# Designing an antibody Fv against SdhE

The target is the FAD assembly factor SdhE from Pseudomonadota.

Target sequence: MTEQLNRLRWRCRRGMLELDAWLEGFLDTAFGHLDPVEQAAFGRLVEQEDMDLYAWLTGQASPPAEFQAVIEKIRKVTSR

Starting Fv, numbered sequentially along each chain: VH: QVQLQQSGADLVRPGASVKLSCTASGFTITLHYMHWVKQRPEQGLEWIGRIFPADGDTKYAPKFQDKATLTADTSSNTAYLQLSSLTSEDTAVYYCGRLRYKSSWGQGTTLTVSS VL: DIVMTQSQKLMSTSVGDRVSITCKASQIVNDWLAWYQQKPGQSPKPLIYLASNRQTGVPDRFTGSGSGTDFTLTINNVQSDDLADYFCLQEYQTPLTFGAGTKLELK

The two are predicted to dock like this:
């Protein structure tokens, strides 16, 4: 559990200020409360390309169906 | 000092609807799943469903799909359970709760459905 | 739905004893298993989350163990205050499901 969480946190650090804030913020607040399916989806999400993540989180593009729910939660938890 | 304060006991007639409330202090419900559980005398605990208040995402146990409606008001930090078309089978104690790490449950609301 | 079975409905014990309460899941739930204590007229009190982690303020004589499908709550040095009903809950898959409970009483 702790090793898995540490690896997720490492993957959330992309070197883009806005992505790092969204992903690490979500990991530190809501992630632990999600069910196993949702946690797995977040794990796959952080493996995606930075520009795709940015476009989905800013609403510039629609995320794939498997990520729609987790993207919406990240936006609602970490944004205004 | 996470606390969940539930609405008081209620006595209602069959066929009516009721809305039970659960107000949180010590944390913001927006960031958590809020769960509802039913307990009848000599029965086990039954999970009704959960809501994620930030986006309104809900899931219900199948037996409560047509009985219960979960809502939340993030501005008042309150979750709600609405029960419709009440029957004697709905007589129970209802709990709201936050689960997992730092789990906390409300004190329970006793609902009595009597003809 | 995942069925949680607590095969012992009632266990008799004495103060100072060690007791083990078991809970079995009908499917693998990994570590997503919680234990609760409930006394008459009270709401359930959280004891253990993720199979083995004690909630804040729970005495260390309460120990959770197991993984997958078979789980155990062990109470060392039973106190009179520990006499209660004990429930397991799987949090792996919705609908979340509880065991039927095990009542712990004095001999």
């Amino acid at each position: 559990m702790t090793e898995q969480l540490n690896r997720l946190r490492w993957r959330c650090r992309r070197g883009m200020l806005e992505l790092d804030a969204w992903l690490e913020g979500f990991l530190d607040t809501a992630f632990g409360h999600l069910d196993p399916v949702e946690q797995a989806a977040f794990g796959r999400l952080v493996e995606q390309e930075d520009m795709d993540l940015y476009a989905w989180l800013t609403g510039q593009a629609s995320p794939p169906a498997e990520f729609q729910a987790v993207i919406e939660k990240i936006r609602k938890v970490t944004s205004r | 000092q996470v606390q969940l304060q539930q609405s008081g006991a209620d006595l209602v007639r069959p066929g009516a609807s009721v809305k039970l409330s659960c107000t949180a202090s010590g944390f913001t419900i927006t960031l958590h799943y809020m769960h509802w559980v039913k307990q009848r005398p000599e029965q086990g605990l039954e999970w009704i469903g959960r809501i994620f208040p930030a986006d309104g995402d809900t899931k219900y146990a199948p037996k409560f799909q047509d009985k219960a409606t979960l809502t939340a008001d993030t501005s008042s930090n309150t979750a709600y359970l609405q029960l419709s078309s009440l029957t004697s089978e709905d007589t129970a104690v209802y709990y709201c709760g936050r689960l997992r790490y730092k789990s906390s449950w409300g004190q329970g609301t006793t609902l009595t459905v009597s003809s | 739905d995942i069925v949680m079975t607590q095969s012992q409905k009632l266990m008799s014990t004495s103060v100072g004893d060690r007791v083990s309460i078991t809970c079995k899941a009908s499917q693998i739930v990994n570590d997503w298993l919680a234990w609760y204590q409930q006394k008459p007229g009270q709401s359930p009190k959280p004891l253990i989350y993720l199979a083995s982690n004690r909630q804040t303020g729970v005495p260390d004589r309460f120990t959770g163990s197991g993984s997958g499908t078979d789980f155990t709550l062990t109470i060392n040095n039973v106190q009179s205050d520990d006499l209660a009903d004990y429930f397991c809950l799987q949090e792996y898959q919705t609908p979340l499901t509880f065991g039927a409970g095990t009542k712990l009483e004095l001999k």

All structures here are computed, and the effect of each sequence change is a prediction rather than a measurement.

Trial 1. The replacements are VH L31R, H32P, F52Y and R100L. Leu31 rests against target Val77, His32 hydrogen-bonds to target His33, Phe52 lies against target Lys73 and Val77, and Arg100 hydrogen-bonds to the backbone of target Leu34. The variant is predicted to lose much of its affinity. No reliable binding mode emerges, perhaps because two hydrogen-bonding side chains disappear together.

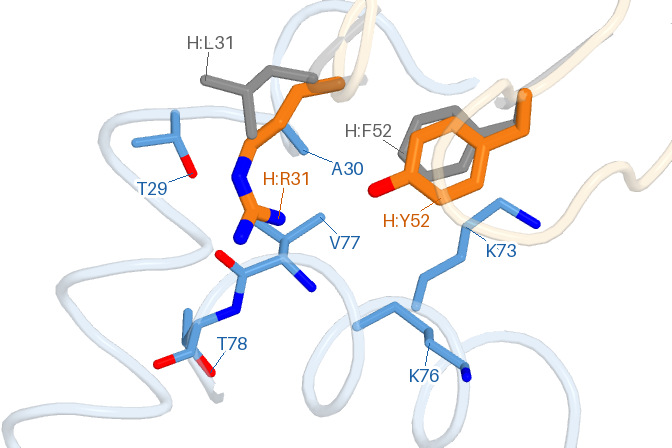
VH L31R and F52Y overlaid on the earlier pose near target Lys73 and Val77, with old side chains gray, new ones orange and target residues blue. Throughout, dashed lines are the polar contacts of just the one model drawn; only those that persist from model to model count as bonds in the text.

Trial 2. VH L31R, A54L and R100Y are combined with VL L50I. Besides the Leu31 and Arg100 contacts, this affects VH Ala54, which grazes target Lys76, and VL Leu50, which grazes target Met1. The modelled effect is to weaken binding greatly. The placement is uncertain, though Arg31 would bring positive charge toward a lysine-bearing helix.

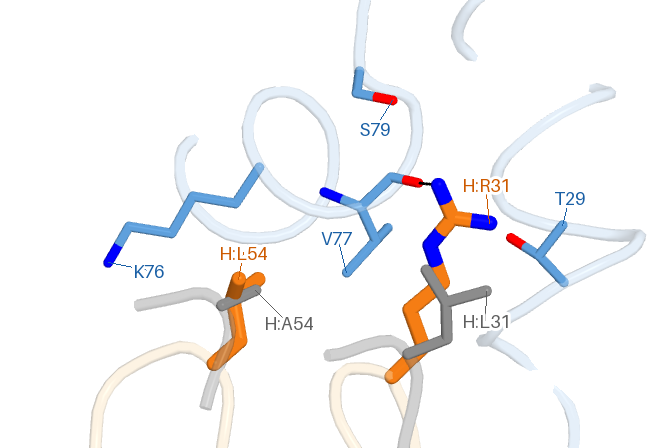
VH L31R and A54L near target Thr29, Lys76 and Val77.

Trial 3. VH R50V joins VL L50D and Y92R. Arg50 forms salt bridges with target Asp35 and Glu38, Leu50 brushes target Met1, and Tyr92 sits against target Pro36. Once these are introduced, the Fv becomes a much weaker predicted binder. It has no dependable pose; valine cannot pair with the acidic residues, which plausibly contributes.

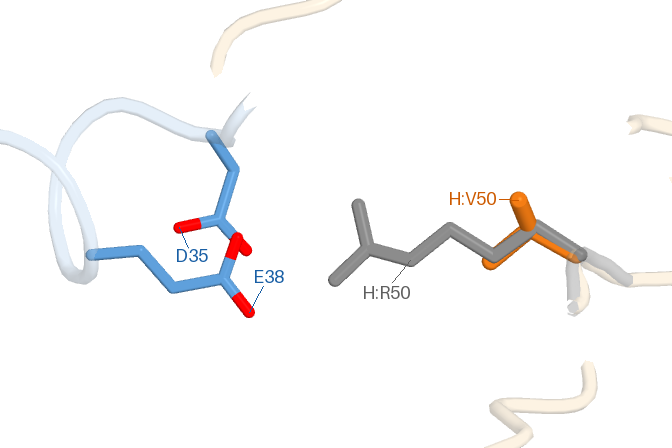
VH R50V overlaid on the earlier pose beside target Asp35 and Glu38.

Trial 4. VH L31M, H32T and F52V alter the side chains meeting target Val77, His33 and Lys73. Edited this way, the Fv is expected to bind far less strongly. Its position is unresolved, but valine would probably cover less of the target helix than the ring of Phe52.

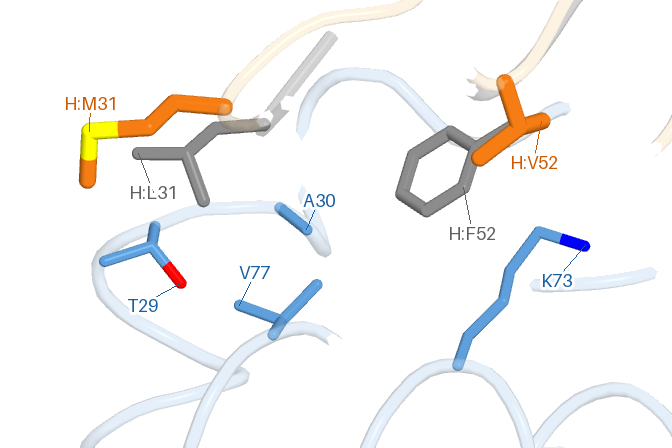
VH L31M and F52V overlaid on the earlier pose near target Lys73 and Val77.

Trial 5. VH L31M and F52M change both partners of target Val77, while VL W32P removes a ring lying against target Pro36 and Gln39. The computed affinity trails far behind that of the current lead, still the starting Fv. No convincing complex forms, possibly because two broad aromatic surfaces are lost.

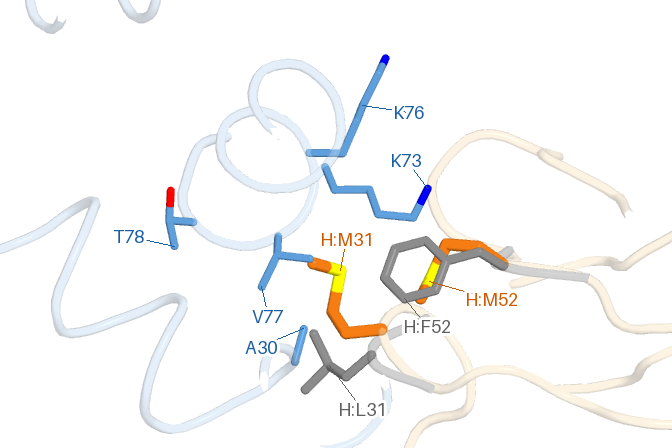
VH L31M and F52M overlaid on the earlier pose near target Lys73 and Val77.

Trial 6. VH H32V and R100Y replace the hydrogen-bonding partners of target His33 and Leu34, and VL W32F shrinks the ring at target Pro36. This variant is predicted to lose affinity. Its pose is too uncertain to show which change matters.

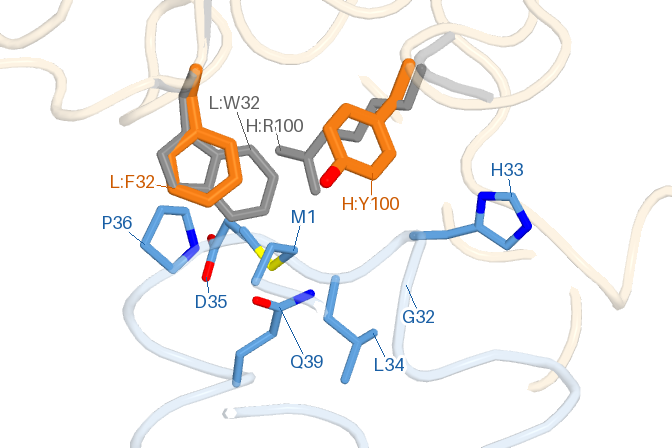
VH R100Y and VL W32F overlaid on the earlier pose along target Gly32 to Pro36.

Trial 7. VH L31I and H32V change the residues touching target Val77 and His33. They come with VL Y49W, at a framework position without steady target contact. Together they strengthen predicted binding greatly, and the variant becomes the current lead. Ile31 meets target Thr29 instead of Val77, Val32 lies against target His33 without a hydrogen bond, and Trp49 stays off the interface. Compact, β-branched side chains may suit this edge of the site, although no single replacement can be credited.

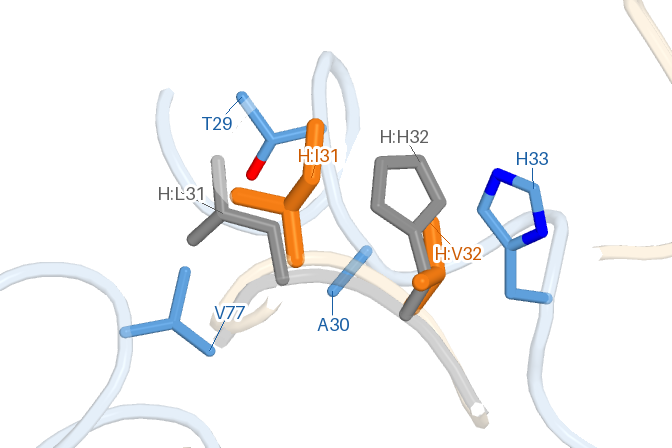
VH L31I and H32V near target Thr29, His33 and Val77.

Trial 8. The replacements are VH V32Q, A54Q and R100L. Val32 touches target His33, Ala54 touches target Lys76, and Arg100 now hydrogen-bonds to the backbone of target His33 and Leu34. With these in place, the Fv becomes a far weaker binder in the model. No pose is trustworthy; the glutamines may crowd spots that held small residues, and leucine cannot supply those hydrogen bonds.

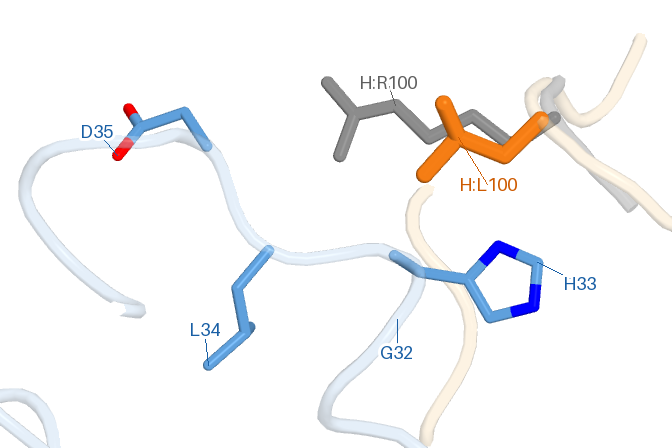
VH R100L overlaid on the earlier pose beside target Gly32 to Asp35.

Trial 9. VH V32T changes the residue against target His33, while VL T94S and L96F change two without steady contacts. So edited, the Fv is predicted to bind more strongly, and it takes over as the current lead. Thr32 keeps the contact with target His33 and adds a hydrogen bond, Phe96 brushes target Asp35, and Ser94 has no regular partner. VH Tyr33, Arg98 and Arg100 also gain contacts with target Lys73, His33 and Asp35, respectively. Threonine offers valine's shape plus a hydroxyl, a plausible benefit, though it also appeared in the losing combination of trial 4.

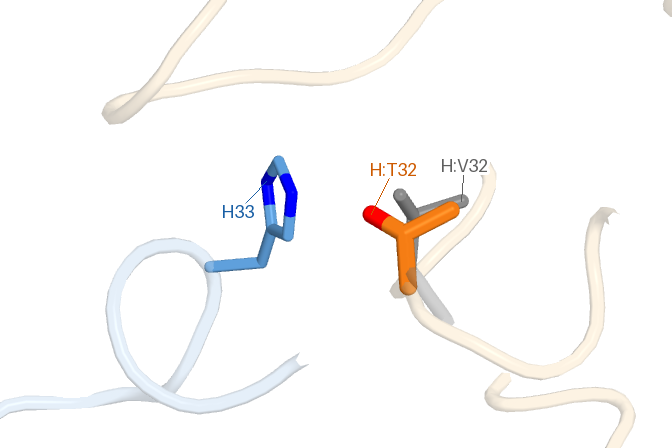
VH V32T beside target His33.

Trial 10. VH I31P, F52W and D55S affect Ile31 against target Thr29, Phe52 against target Lys73 and Val77, and the salt bridge from Asp55 to target Lys73. The resulting predicted affinity falls far short of the current lead's. Pro31 touches target Thr29, Ala30 and Val77, Trp52 shifts to target Ala30, Leu34 and Lys73, and Ser55 only grazes target Lys76. The salt bridge is gone, as are the VH Thr32 hydrogen bond and the VH Tyr33 contact with target Lys73. The new nonpolar contacts apparently cannot make up for these losses.

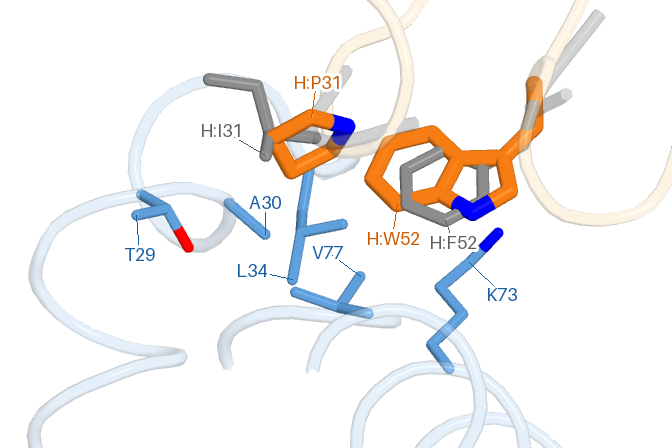
VH F52W and I31P among target Thr29, Ala30, Leu34, Lys73 and Val77.

Trial 11. VH T32R, Y33L, A54V and D55E come together. Thr32 hydrogen-bonds to target His33, and Tyr33 to target Glu38 while touching Leu34 and Lys73; Ala54 and Asp55 meet target Lys76 and Lys73. The variant is expected to lose a great deal of affinity. It finds no settled position, and losing both hydroxyls is one possible cause.

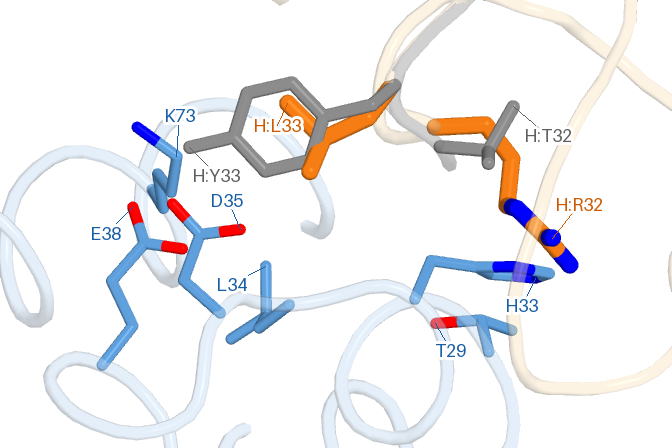
VH Y33L and T32R overlaid on the earlier pose near target His33, Leu34 and Glu38.

Trial 12. VH F52I and D55T change two partners of target Lys73, and VL F96E changes a residue just reaching target Asp35. Their computed effect is to weaken binding sharply. The pose is unreliable, but threonine cannot form the salt bridge, and Glu96 would put negative charge near an aspartate.

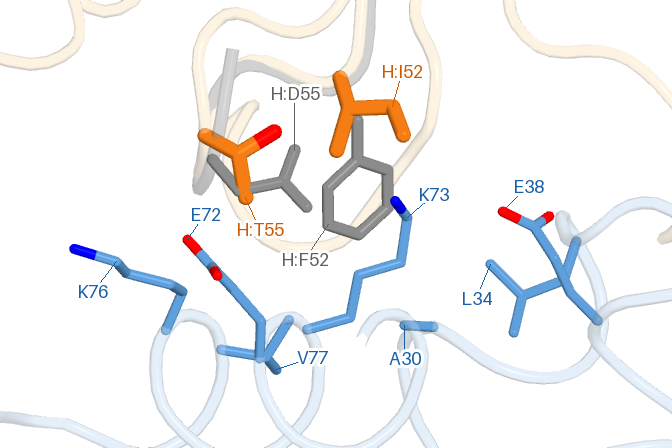
VH F52I and D55T overlaid on the earlier pose near target Lys73, Lys76 and Val77.

Trial 13. VH R100L and K102H join VL D31N and E91A. Arg100 holds the backbone of target His33 and Leu34 and forms a salt bridge with target Asp35. Glu91 brushes target Pro36, while Lys102 and Asp31 lack steady contacts. Once these are introduced, the Fv becomes a tighter predicted binder and the current lead.

Leu100 and Asn31 make no steady contact, His102 grazes target His33, and Ala91 still brushes target Pro36. VH Asp55 gains target Lys76 and VL Trp32 gains target Asp35, but VH Arg98 loosens from target His33, and VH Leu99 and Tyr101 lose backbone hydrogen bonds. The contacts do not explain the gain. Removing two VL acids may ease repulsion from the acidic target surface, and R100L, present in two earlier losses, is evidently tolerated in this setting.

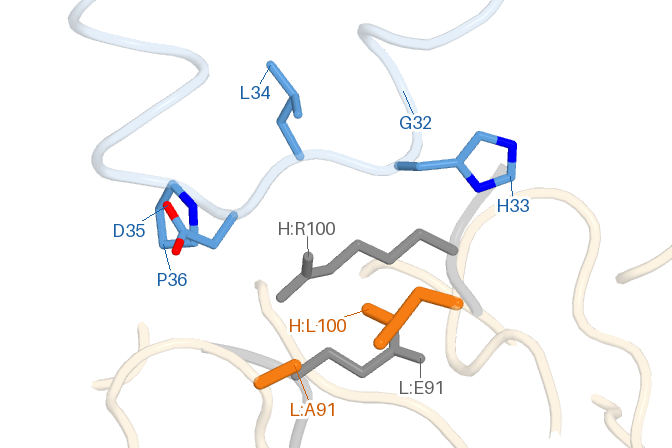
VH R100L and VL E91A beside target Gly32 to Pro36.

Trial 14. VH F52Y and D55S accompany VL L50S. Phe52 now lies against target Ala30, Lys73 and Val77, Asp55 meets target Lys73 and Lys76, and Leu50 rests on target Met1. With these replacements, the Fv is modelled to bind much less strongly. Its placement is doubtful; the serines would likely give up a salt bridge and a hydrophobic contact.

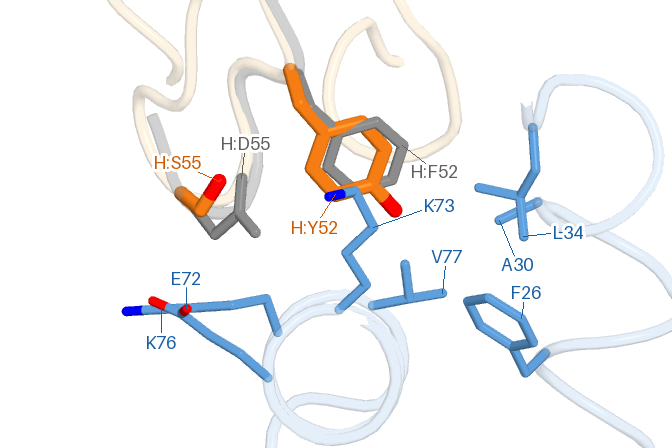
VH F52Y and D55S near target Ala30, Lys73, Lys76 and Val77.

Trial 15. VH Y33L, F52Q and H102T are paired with VL W32H. Tyr33 and Phe52 both touch target Lys73, His102 grazes target His33, and Trp32 spans target Asp35, Pro36 and Gln39. The expected affinity is far below the current lead's. No clear pose results, perhaps because three large aromatic contacts shrink at once.

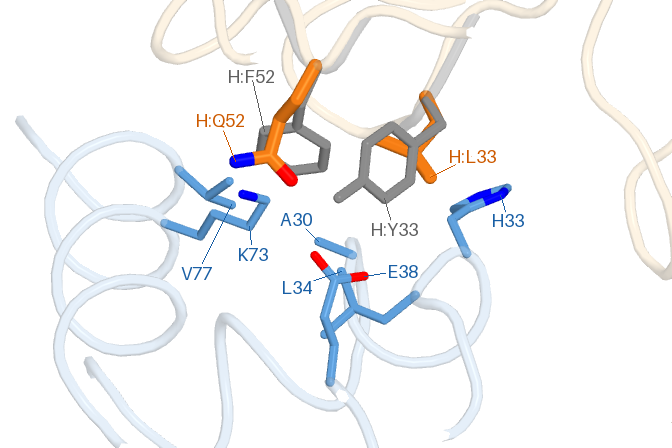
VH Y33L and F52Q overlaid on the earlier pose near target Leu34, Glu38 and Lys73.

Trial 16. VH I31Q, F52Y and R98S change the residues at target Thr29, at the Ala30 and Val77 patch, and at the edge of His33. The variant is predicted to lose affinity heavily. The complex is poorly defined, but the added polar groups at VH 31 and 52 may suit these largely nonpolar contacts badly.

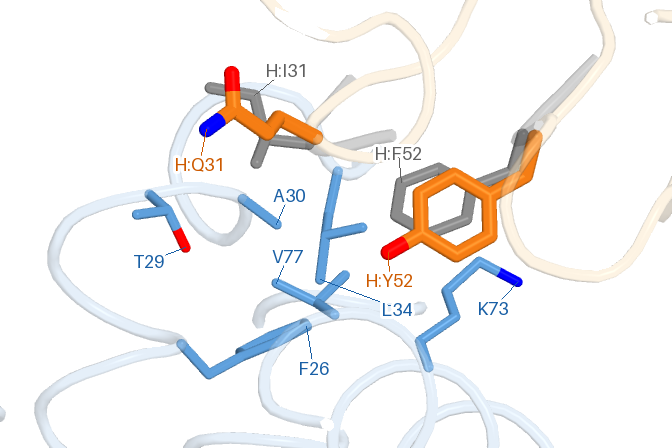
VH F52Y and I31Q overlaid on the earlier pose near target Thr29, Ala30 and Val77.

Trial 17. VH I31Y, R98N and Y101T come with VL Y92F. Ile31 touches target Thr29, Arg98 brushes target His33, Tyr101 covers target Gly32 and His33, and Tyr92 meets target Pro36. In the model, these weaken binding considerably. No credible pose remains; tyrosine may be too bulky at VH 31, and threonine too small at VH 101.

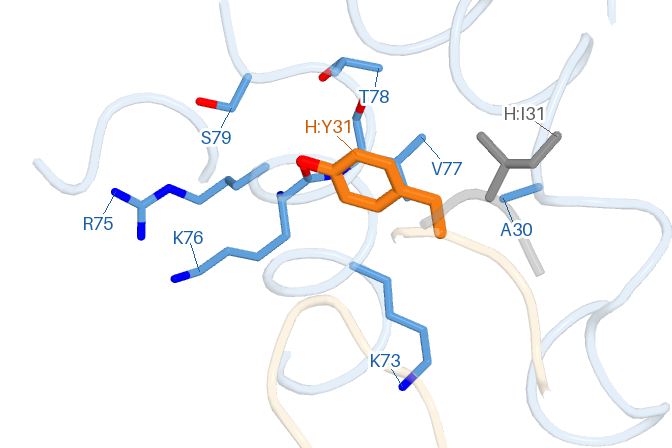
VH I31Y overlaid on the earlier pose near target Ala30, Lys76 and Val77.

The best design is the lead from trial 13, which has a confidently modelled interface and far stronger predicted binding than the start. It carries VH L31I, H32T, R100L and K102H, and VL D31N, Y49W, E91A, T94S and L96F.

Final Fv: VH: QVQLQQSGADLVRPGASVKLSCTASGFTITITYMHWVKQRPEQGLEWIGRIFPADGDTKYAPKFQDKATLTADTSSNTAYLQLSSLTSEDTAVYYCGRLLYHSSWGQGTTLTVSS VL: DIVMTQSQKLMSTSVGDRVSITCKASQIVNNWLAWYQQKPGQSPKPLIWLASNRQTGVPDRFTGSGSGTDFTLTINNVQSDDLADYFCLQAYQSPFTFGAGTKLELK

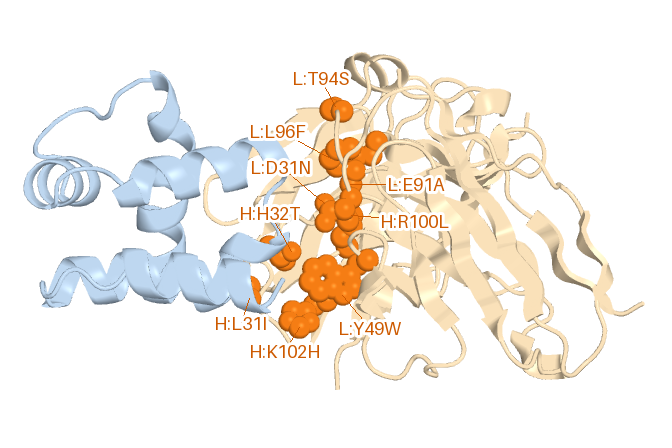
The final complex, with the target pale blue, the binder pale orange and side chains that differ from the start as orange spheres.

For this target, the predictions favor aromatic cover supported by well-placed charges. VH Phe52 covers target Ala30, Lys73 and Val77, and VH Tyr33 lies against target Leu34 and hydrogen-bonds to Glu38. VL Trp32 and Tyr92 meet target Pro36, and VH Tyr101 covers target Gly32 and His33. VH Arg50 supplies positive charge for target Asp35, while VH Asp55 and Asp57 supply negative charge for target Lys73. Compact side chains are favored nearby: isoleucine at VH 31 for target Thr29, threonine at VH 32 to hydrogen-bond with target His33, and alanine at VH 54 beside target Lys76.

The predictions discourage replacing VH Phe52, even with another aromatic, shrinking the other contact rings, removing the charges at VH 50 and 55, or putting long side chains at VH 31 and 32. Because every trial combines several replacements, these preferences are inferences from groups of changes.